User: The target is elongation factor Ts from an unclassified Chloroflexota bacterium, possibly just one domain.

Target sequence: MQTSPETTHGHIELYSHANGRIGVMVEINTETEEGAASDAFRKFAHEIALQVTAADLRFVSDADLTCGVLSGLSAETAETARAAGKPQAIIDKIVEGTLEKFKNQNVLLRQPYIRDESITVAQLQQQAVARIGENIVIRRFLRWEIVPQEC

Starting binder: NDDNEELVEELEKLIKEVMKIFGEFLKEYLDEEEREKYRERLYRRFRKMVEEVKENEDEDLNADTKGEIRKLLQKYMLFVLILKEEKQKKKS

Here is the predicted structure of the unmutated complex.
Amino acid sequence: MQTSPETTHGHIELYSHANGRIGVMVEINTETEEGAASDAFRKFAHEIALQVTAADLRFVSDADLTCGVLSGLSAETAETARAAGKPQAIIDKIVEGTLEKFKNQNVLLRQPYIRDESITVAQLQQQAVARIGENIVIRRFLRWEIVPQEC
Amino acid sequence: NDDNEELVEELEKLIKEVMKIFGEFLKEYLDEEEREKYRERLYRRFRKMVEEVKENEDEDLNADTKGEIRKLLQKYMLFVLILKEEKQKKKS
Repeated sequence: MQTSPETTHGHIELYSHANGRIGVMVEINTETEEGAASDAFRKFAHEIALQVTAADLRFVSDADLTCGVLSGLSAETAETARAAGKPQAIIDKIVEGTLEKFKNQNVLLRQPYIRDESITVAQLQQQAVARIGENIVIRRFLRWEIVPQEC
Repeated sequence: NDDNEELVEELEKLIKEVMKIFGEFLKEYLDEEEREKYRERLYRRFRKMVEEVKENEDEDLNADTKGEIRKLLQKYMLFVLILKEEKQKKKS
């Protein structure tokens, strides 16, 4: 188990797209004021804001999902498979696959990086950590979009 | 179980239509080199989705696939617009 240094400094990156129809705010933390002010850190923060803008995401990491969000999906998936007569070992695999798909669709760190899908956002973050020499935590984000009227 | 063929045929038809729409969209926003990059990315994602449908025995898990295809189109169109906006910022 790796222990991470405390990240007590940070930056709030703002991004607005399409004449203000989509707005994004991302808080990213690091260990020192100098790290937070560095070009490498600010460029990383900007790239995270672009990623959040492009992909309507719900969570930063898998850890955010452990607050019970998955329990309903898991139970519903298992009930459907059981009703279809699947053996328990197969039900367990179906549930695992369904949860994995949900995580891949909704978790920021799992996303293919918008500019280079051969790496994930988590890998991009690791590259930034190496470049800056400090731990980096994407703490939270918010994405608002002006909702179209229903026709 | 061996036959999701009707669904797969419907998905292939939808994918062809969606790729035509995406191709026309790309002509408005990107040069030819960049257009092929995004076409290949989206098509590869669609091919993966079709293979997953062929491998899934649970038809209920495949029920949303047409909607997922349309959402993925919208997501990739947004990718293109964001990255174009970023290029314009750097040139100014």

Advisor: All structures and binding outcomes here are computed predictions, not assay measurements.

User: Might the binder's Leu83→Ala + Glu86→Met mutant be expected to bind more poorly?

Advisor: Yes, much poorer binding is expected, with no reliable pose. In the starting binder's third helix, Leu83 packs against target Ile114 and Arg115, while Glu86 hydrogen-bonds to target Tyr15 and His46. Alanine has less reach and methionine cannot replace those bonds, so either could be responsible.

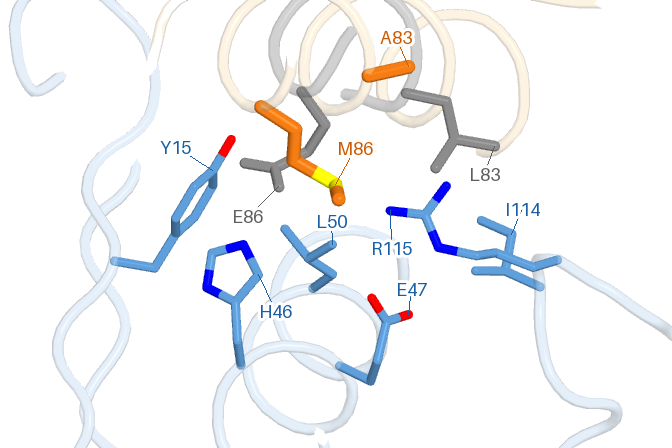
Leu83→Ala + Glu86→Met near Tyr15, His46, Ile114 and Arg115, with old side chains gray, new ones orange and target residues blue. In every panel, a dashed line is a polar contact in that particular model; a bond that most other predictions lack is treated as absent in the text.

User: Does Ile82→Leu + Glu86→Tyr + Lys89→Trp outperform the starting design?

Advisor: No, it is predicted to underperform badly and finds no convincing placement. Ile82 normally nestles among target His17, Leu50, Thr53 and Ala54, while Lys89 only grazes Tyr15. Reshaping that fit, losing Glu86's carboxylate or adding bulky rings could each hurt.

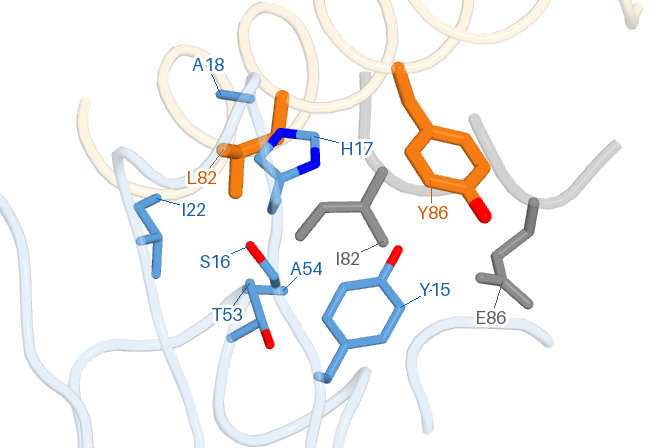
Ile82→Leu and Glu86→Tyr, laid onto the earlier pose, near target Tyr15, His17, Thr53 and Ala54.

User: Is the binder worse after Arg41→Gln + Gln74→Lys?

Advisor: No, it is predicted to bind better and becomes the working design. On the second helix, Gln41 keeps arginine's packing on target Glu117 but loses its hydrogen bonds to the Ile114 and Arg115 backbone. Binder Lys37 now bonds to Arg115's backbone, Glu68 bonds to target Gln105, and Lys75 packs on Ile114. Position 74 makes no steady contact either way, so the gain may be indirect.

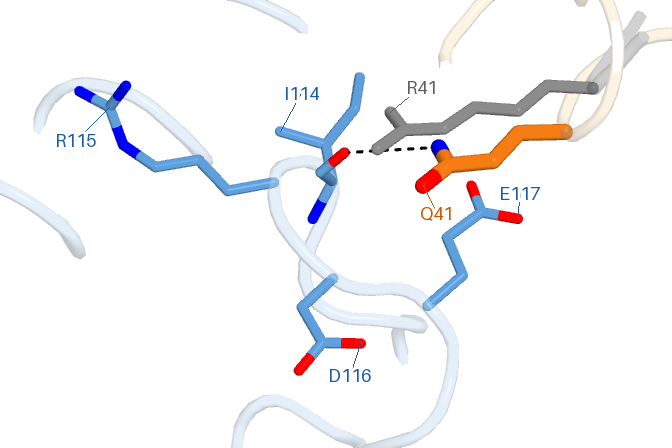
Arg41→Gln beside target residues Ile114 to Glu117.

User: Any binding penalty from Glu57→Lys + Leu81→Arg + Glu85→Asp?

Advisor: None predicted, and no bonus, so the working design stands. Positions 57 and 81 have little target contact. The shorter Asp85 still hydrogen-bonds to target His17 but loses glutamate's bonds to Tyr15 and the Ala18 backbone. A new salt bridge from binder Asp60 to target Lys86 may compensate.

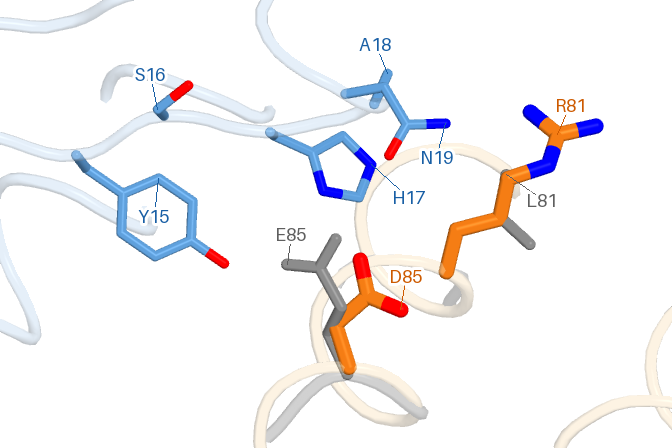
Leu81→Arg and Glu85→Asp near target Tyr15, His17 and Ala18.

User: Leu61→Met + Ile82→Leu + Leu83→Trp: keep or toss?

Advisor: Toss; predicted binding worsens sharply, leaving no dependable pose. Leu61 had packed on target Ile94, and Leu83 only brushed Arg115. Ile82→Leu again accompanies a collapse, suggesting its site prefers isoleucine's shape, though the large tryptophan could also be responsible.

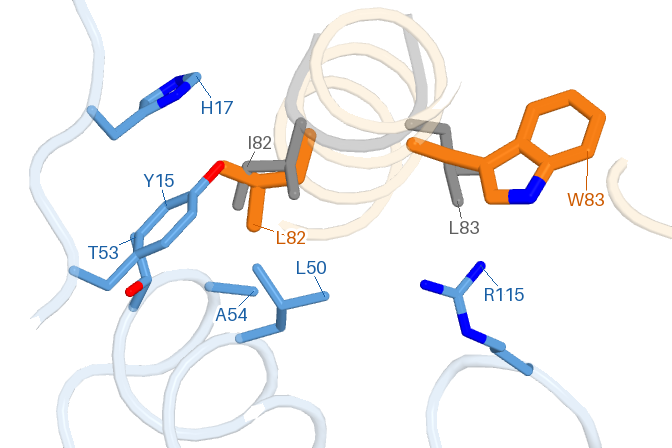
Ile82→Leu and Leu83→Trp near target His17, Leu50, Thr53 and Arg115.

User: Is Gln41→Lys likely to harm binding?

Advisor: Yes, it is predicted to be harmful, so Gln41 stays. Lysine gives up the packing on target Glu117 and merely skims Ile114 and Arg115, while binder Lys37 loses its backbone hydrogen bond. Despite the nearby glutamate, fit against this loop seems to matter more than positive charge.

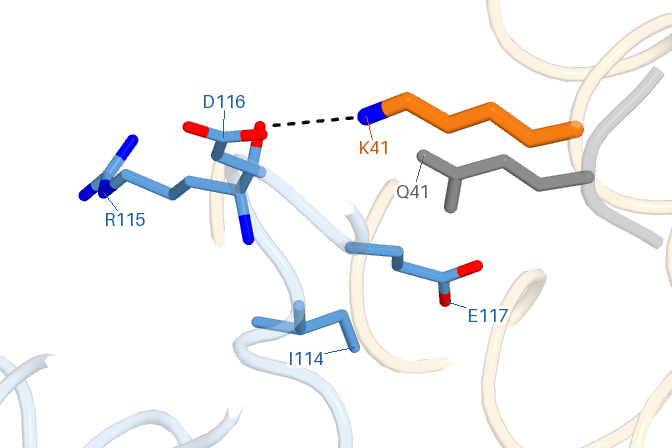
Gln41→Lys alongside target Ile114, Arg115 and Glu117.

User: Might Glu57→Ser + Tyr76→Phe + Leu78→Met weaken binding?

Advisor: No, predicted binding is similar, and nothing carries forward. Ser57 makes no steady contact. Phe76 trades tyrosine's hydrogen bond to target Glu117 for packing, while binder Gln41 gains a bond to that residue's backbone. Flexible Met78 covers target Ile22 and Ala54 as leucine did.

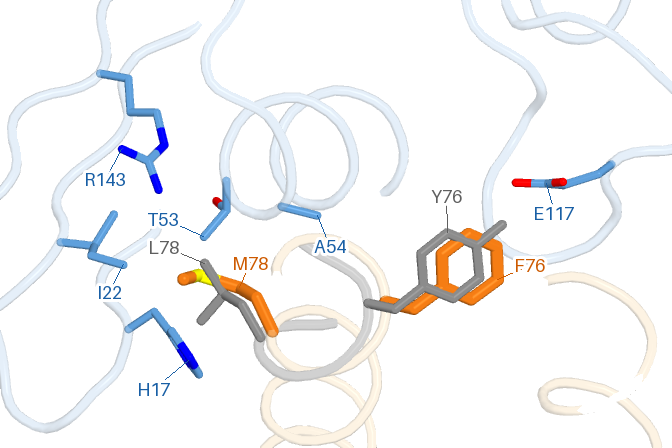
Tyr76→Phe and Leu78→Met with target Ile22, Ala54 and Glu117.

User: Is it correct that Tyr76→Val + Glu86→Met outperforms the working design?

Advisor: No, it falls far behind in the predictions, without a credible pose. Valine removes the ring that reached target Glu117, and methionine removes the group that hydrogen-bonded to Tyr15 and His46. Every mutant so far replacing Glu86 has fared badly, though always alongside other substitutions.

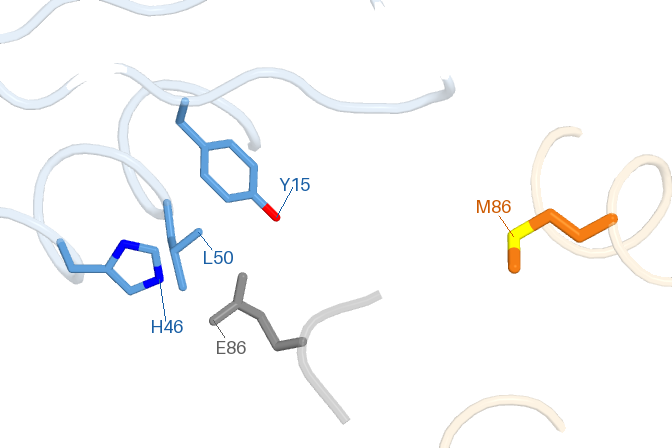
Glu86→Met, laid onto the earlier pose, near target Tyr15, His46 and Leu50.

User: Is this a worse binder after Leu78→Tyr?

Advisor: Yes, it is predicted to bind far worse. Tyrosine still touches target Ile22 but loses Ala54. Since leucine and methionine both fit, this patch probably suits an aliphatic chain and cannot seat a rigid, polar-tipped ring.

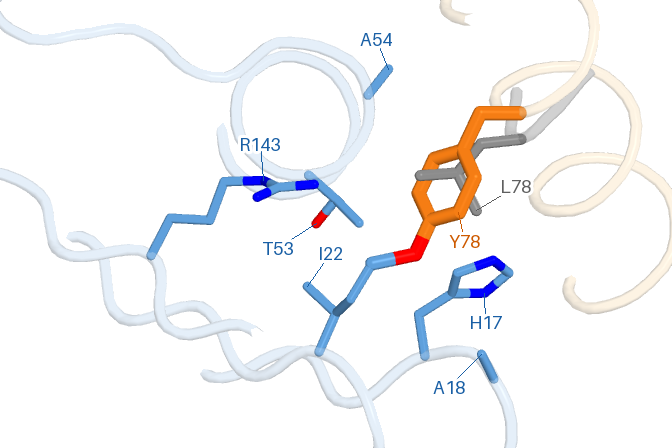
Leu78→Tyr near target His17, Ile22 and Ala54.

User: Any penalty from Phe79→Leu + Leu83→Ile + Lys89→Met?

Advisor: Yes, a large predicted penalty. Phe79 spans target Ala54, Ile114 and Arg115, whereas leucine reaches only Ile114. Binder Glu68 and Lys75 also lose their contacts with Gln105 and Ile114. Positions 83 and 89 contribute little before or after, making the missing ring the likeliest cause, though it is not isolated.

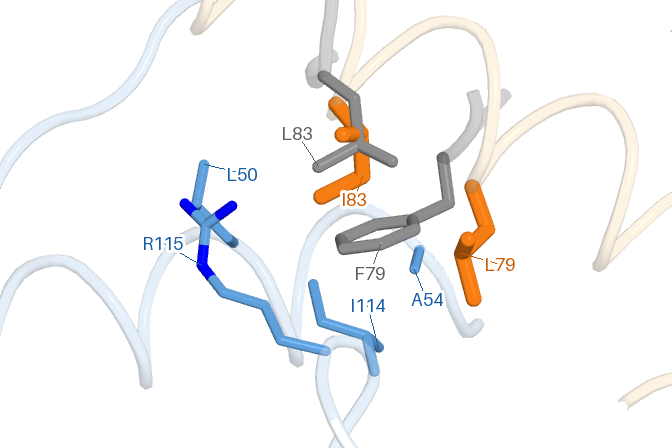
Phe79→Leu and Leu83→Ile near target Ala54, Ile114 and Arg115.

User: Keep or toss Lys75→Ala?

Advisor: Keep; predicted binding improves, making this the working design. Lysine packed on target Ala55 and Ile114, while alanine only brushes Ala54 and Ile114. However, binder Tyr76 now packs on Ile114, Arg45 meets target Pro112, and Asp60 forms a salt bridge with Lys86. Removing a long, charged chain may let the surfaces settle together.

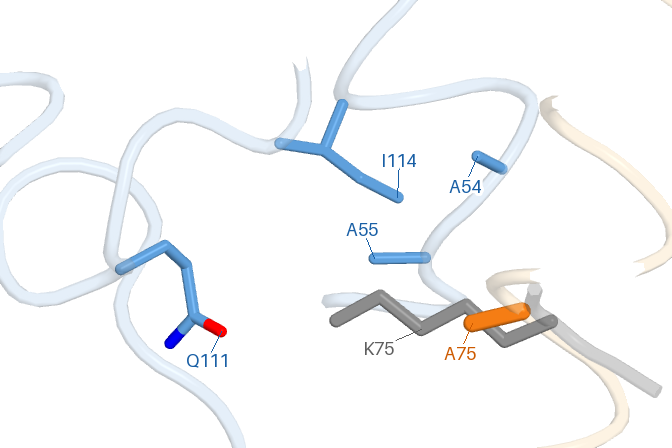
Lys75→Ala beside target Ala54, Ala55 and Ile114.

User: Is Asp60→Ile + Leu78→Ile + Leu81→Gly likely to be harmful?

Advisor: No, it is predicted to help, and all three enter the working design. Ile60 gives up the salt bridge to target Lys86 but extends its packing from Ile94 to Thr80 and Ala81, a largely nonpolar helical surface. Ile78 keeps target Ile22 and Ala54 and swaps His17 for Thr53, while position 81 still only skims His17.

Binder Glu59 takes over the Lys86 bridge, Lys74 pairs with target Glu145, and Tyr38 bonds to Arg115's backbone. Binder Phe79 loses Ala54, and Glu86 loses its His46 bond. No single substitution can claim the gain.

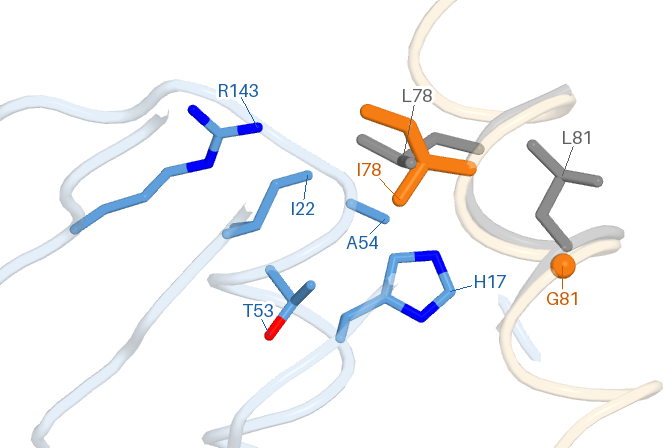
Leu78→Ile and Leu81→Gly near target His17, Ile22, Thr53 and Ala54.

User: Might Gly23→Lys be expected to bind more poorly?

Advisor: No, binding should be similar, so Gly23 stays. Neither residue makes steady target contact from this spot on the first helix.

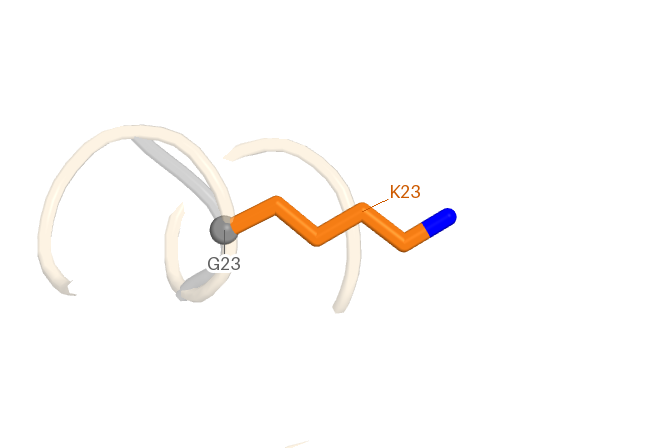
Gly23→Lys, with no target residue close enough to draw.

User: Does Lys71→Arg outperform the working design?

Advisor: No, predicted performance is on par, and Lys71 remains. Lysine grazes target Asp56 and arginine grazes Gln105, so this swap preserves the charge without adding a firm contact.

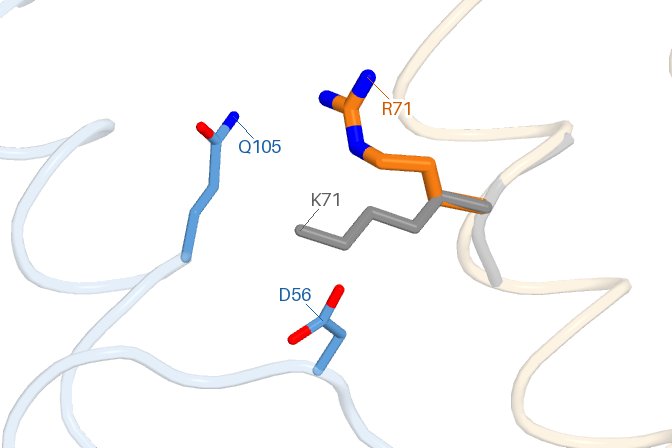
Lys71→Arg near target Asp56 and Gln105.

User: Is the binder worse after Leu61→Asp + Glu85→Tyr?

Advisor: Yes, it is predicted to bind worse, so both are dropped. Asp61 keeps the backbone hydrogen bond to target Lys101 but loses leucine's packing on Gly97. Tyr85 just brushes target Tyr15, forfeiting glutamate's bonds to Tyr15, His17 and Ala18. Binder Tyr38's bond and Glu59's bridge disappear too. Either substitution could contribute.

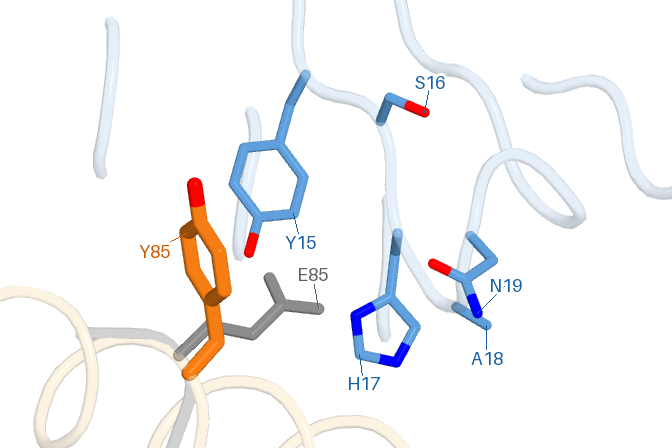
Glu85→Tyr near target Tyr15, His17 and Ala18.

User: Which design comes out best overall?

Advisor: The one carrying Arg41→Gln + Asp60→Ile + Gln74→Lys + Lys75→Ala + Leu78→Ile + Leu81→Gly. It is predicted to bind far better than the start, with a confidently modelled interface.

Final binder: NDDNEELVEELEKLIKEVMKIFGEFLKEYLDEEEREKYREQLYRRFRKMVEEVKENEDEILNADTKGEIRKLLKAYMIFVGILKEEKQKKKS

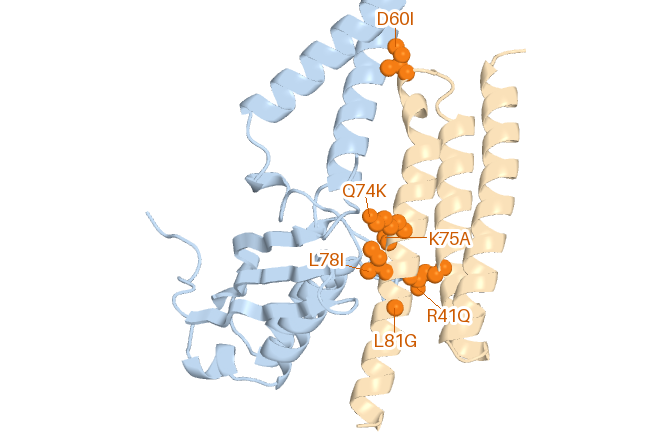
The final complex, target pale blue and binder pale orange, with side chains that differ from the start as orange spheres.

User: What does this target want from a binder?

Advisor: The predictions favor a nonpolar core on the binder's third helix: an aliphatic residue at 78 against target Ile22, Thr53 and Ala54, isoleucine at 82 against His17 and Leu50, and aromatic rings at 76 and 79 against Ile114. They also favor a small residue at 75, and Ile60 and Leu61 against the target's helical surface around Ala81, Ile94 and Gly97.

Polar contacts surround this core. Binder Lys37, Tyr38 and Gln41 hydrogen-bond to the backbone of the target's Ile114–Arg115 loop, and an acid at 85 bonds to His17. Salt bridges join binder Asp58 and Glu59 to target Lys86, Arg44 to Glu117, Glu68 to Lys101, Lys74 to Glu145, and Glu86 to Arg115, although Glu86 also lies near the like-charged Glu47.

The clearest substitutions to avoid are tyrosine at 78 and lysine at 41. On evidence from combined substitutions only, the predictions also disfavor replacing Ile82 or Glu86, removing the rings at 76 or 79, and pairing Asp61 with Tyr85.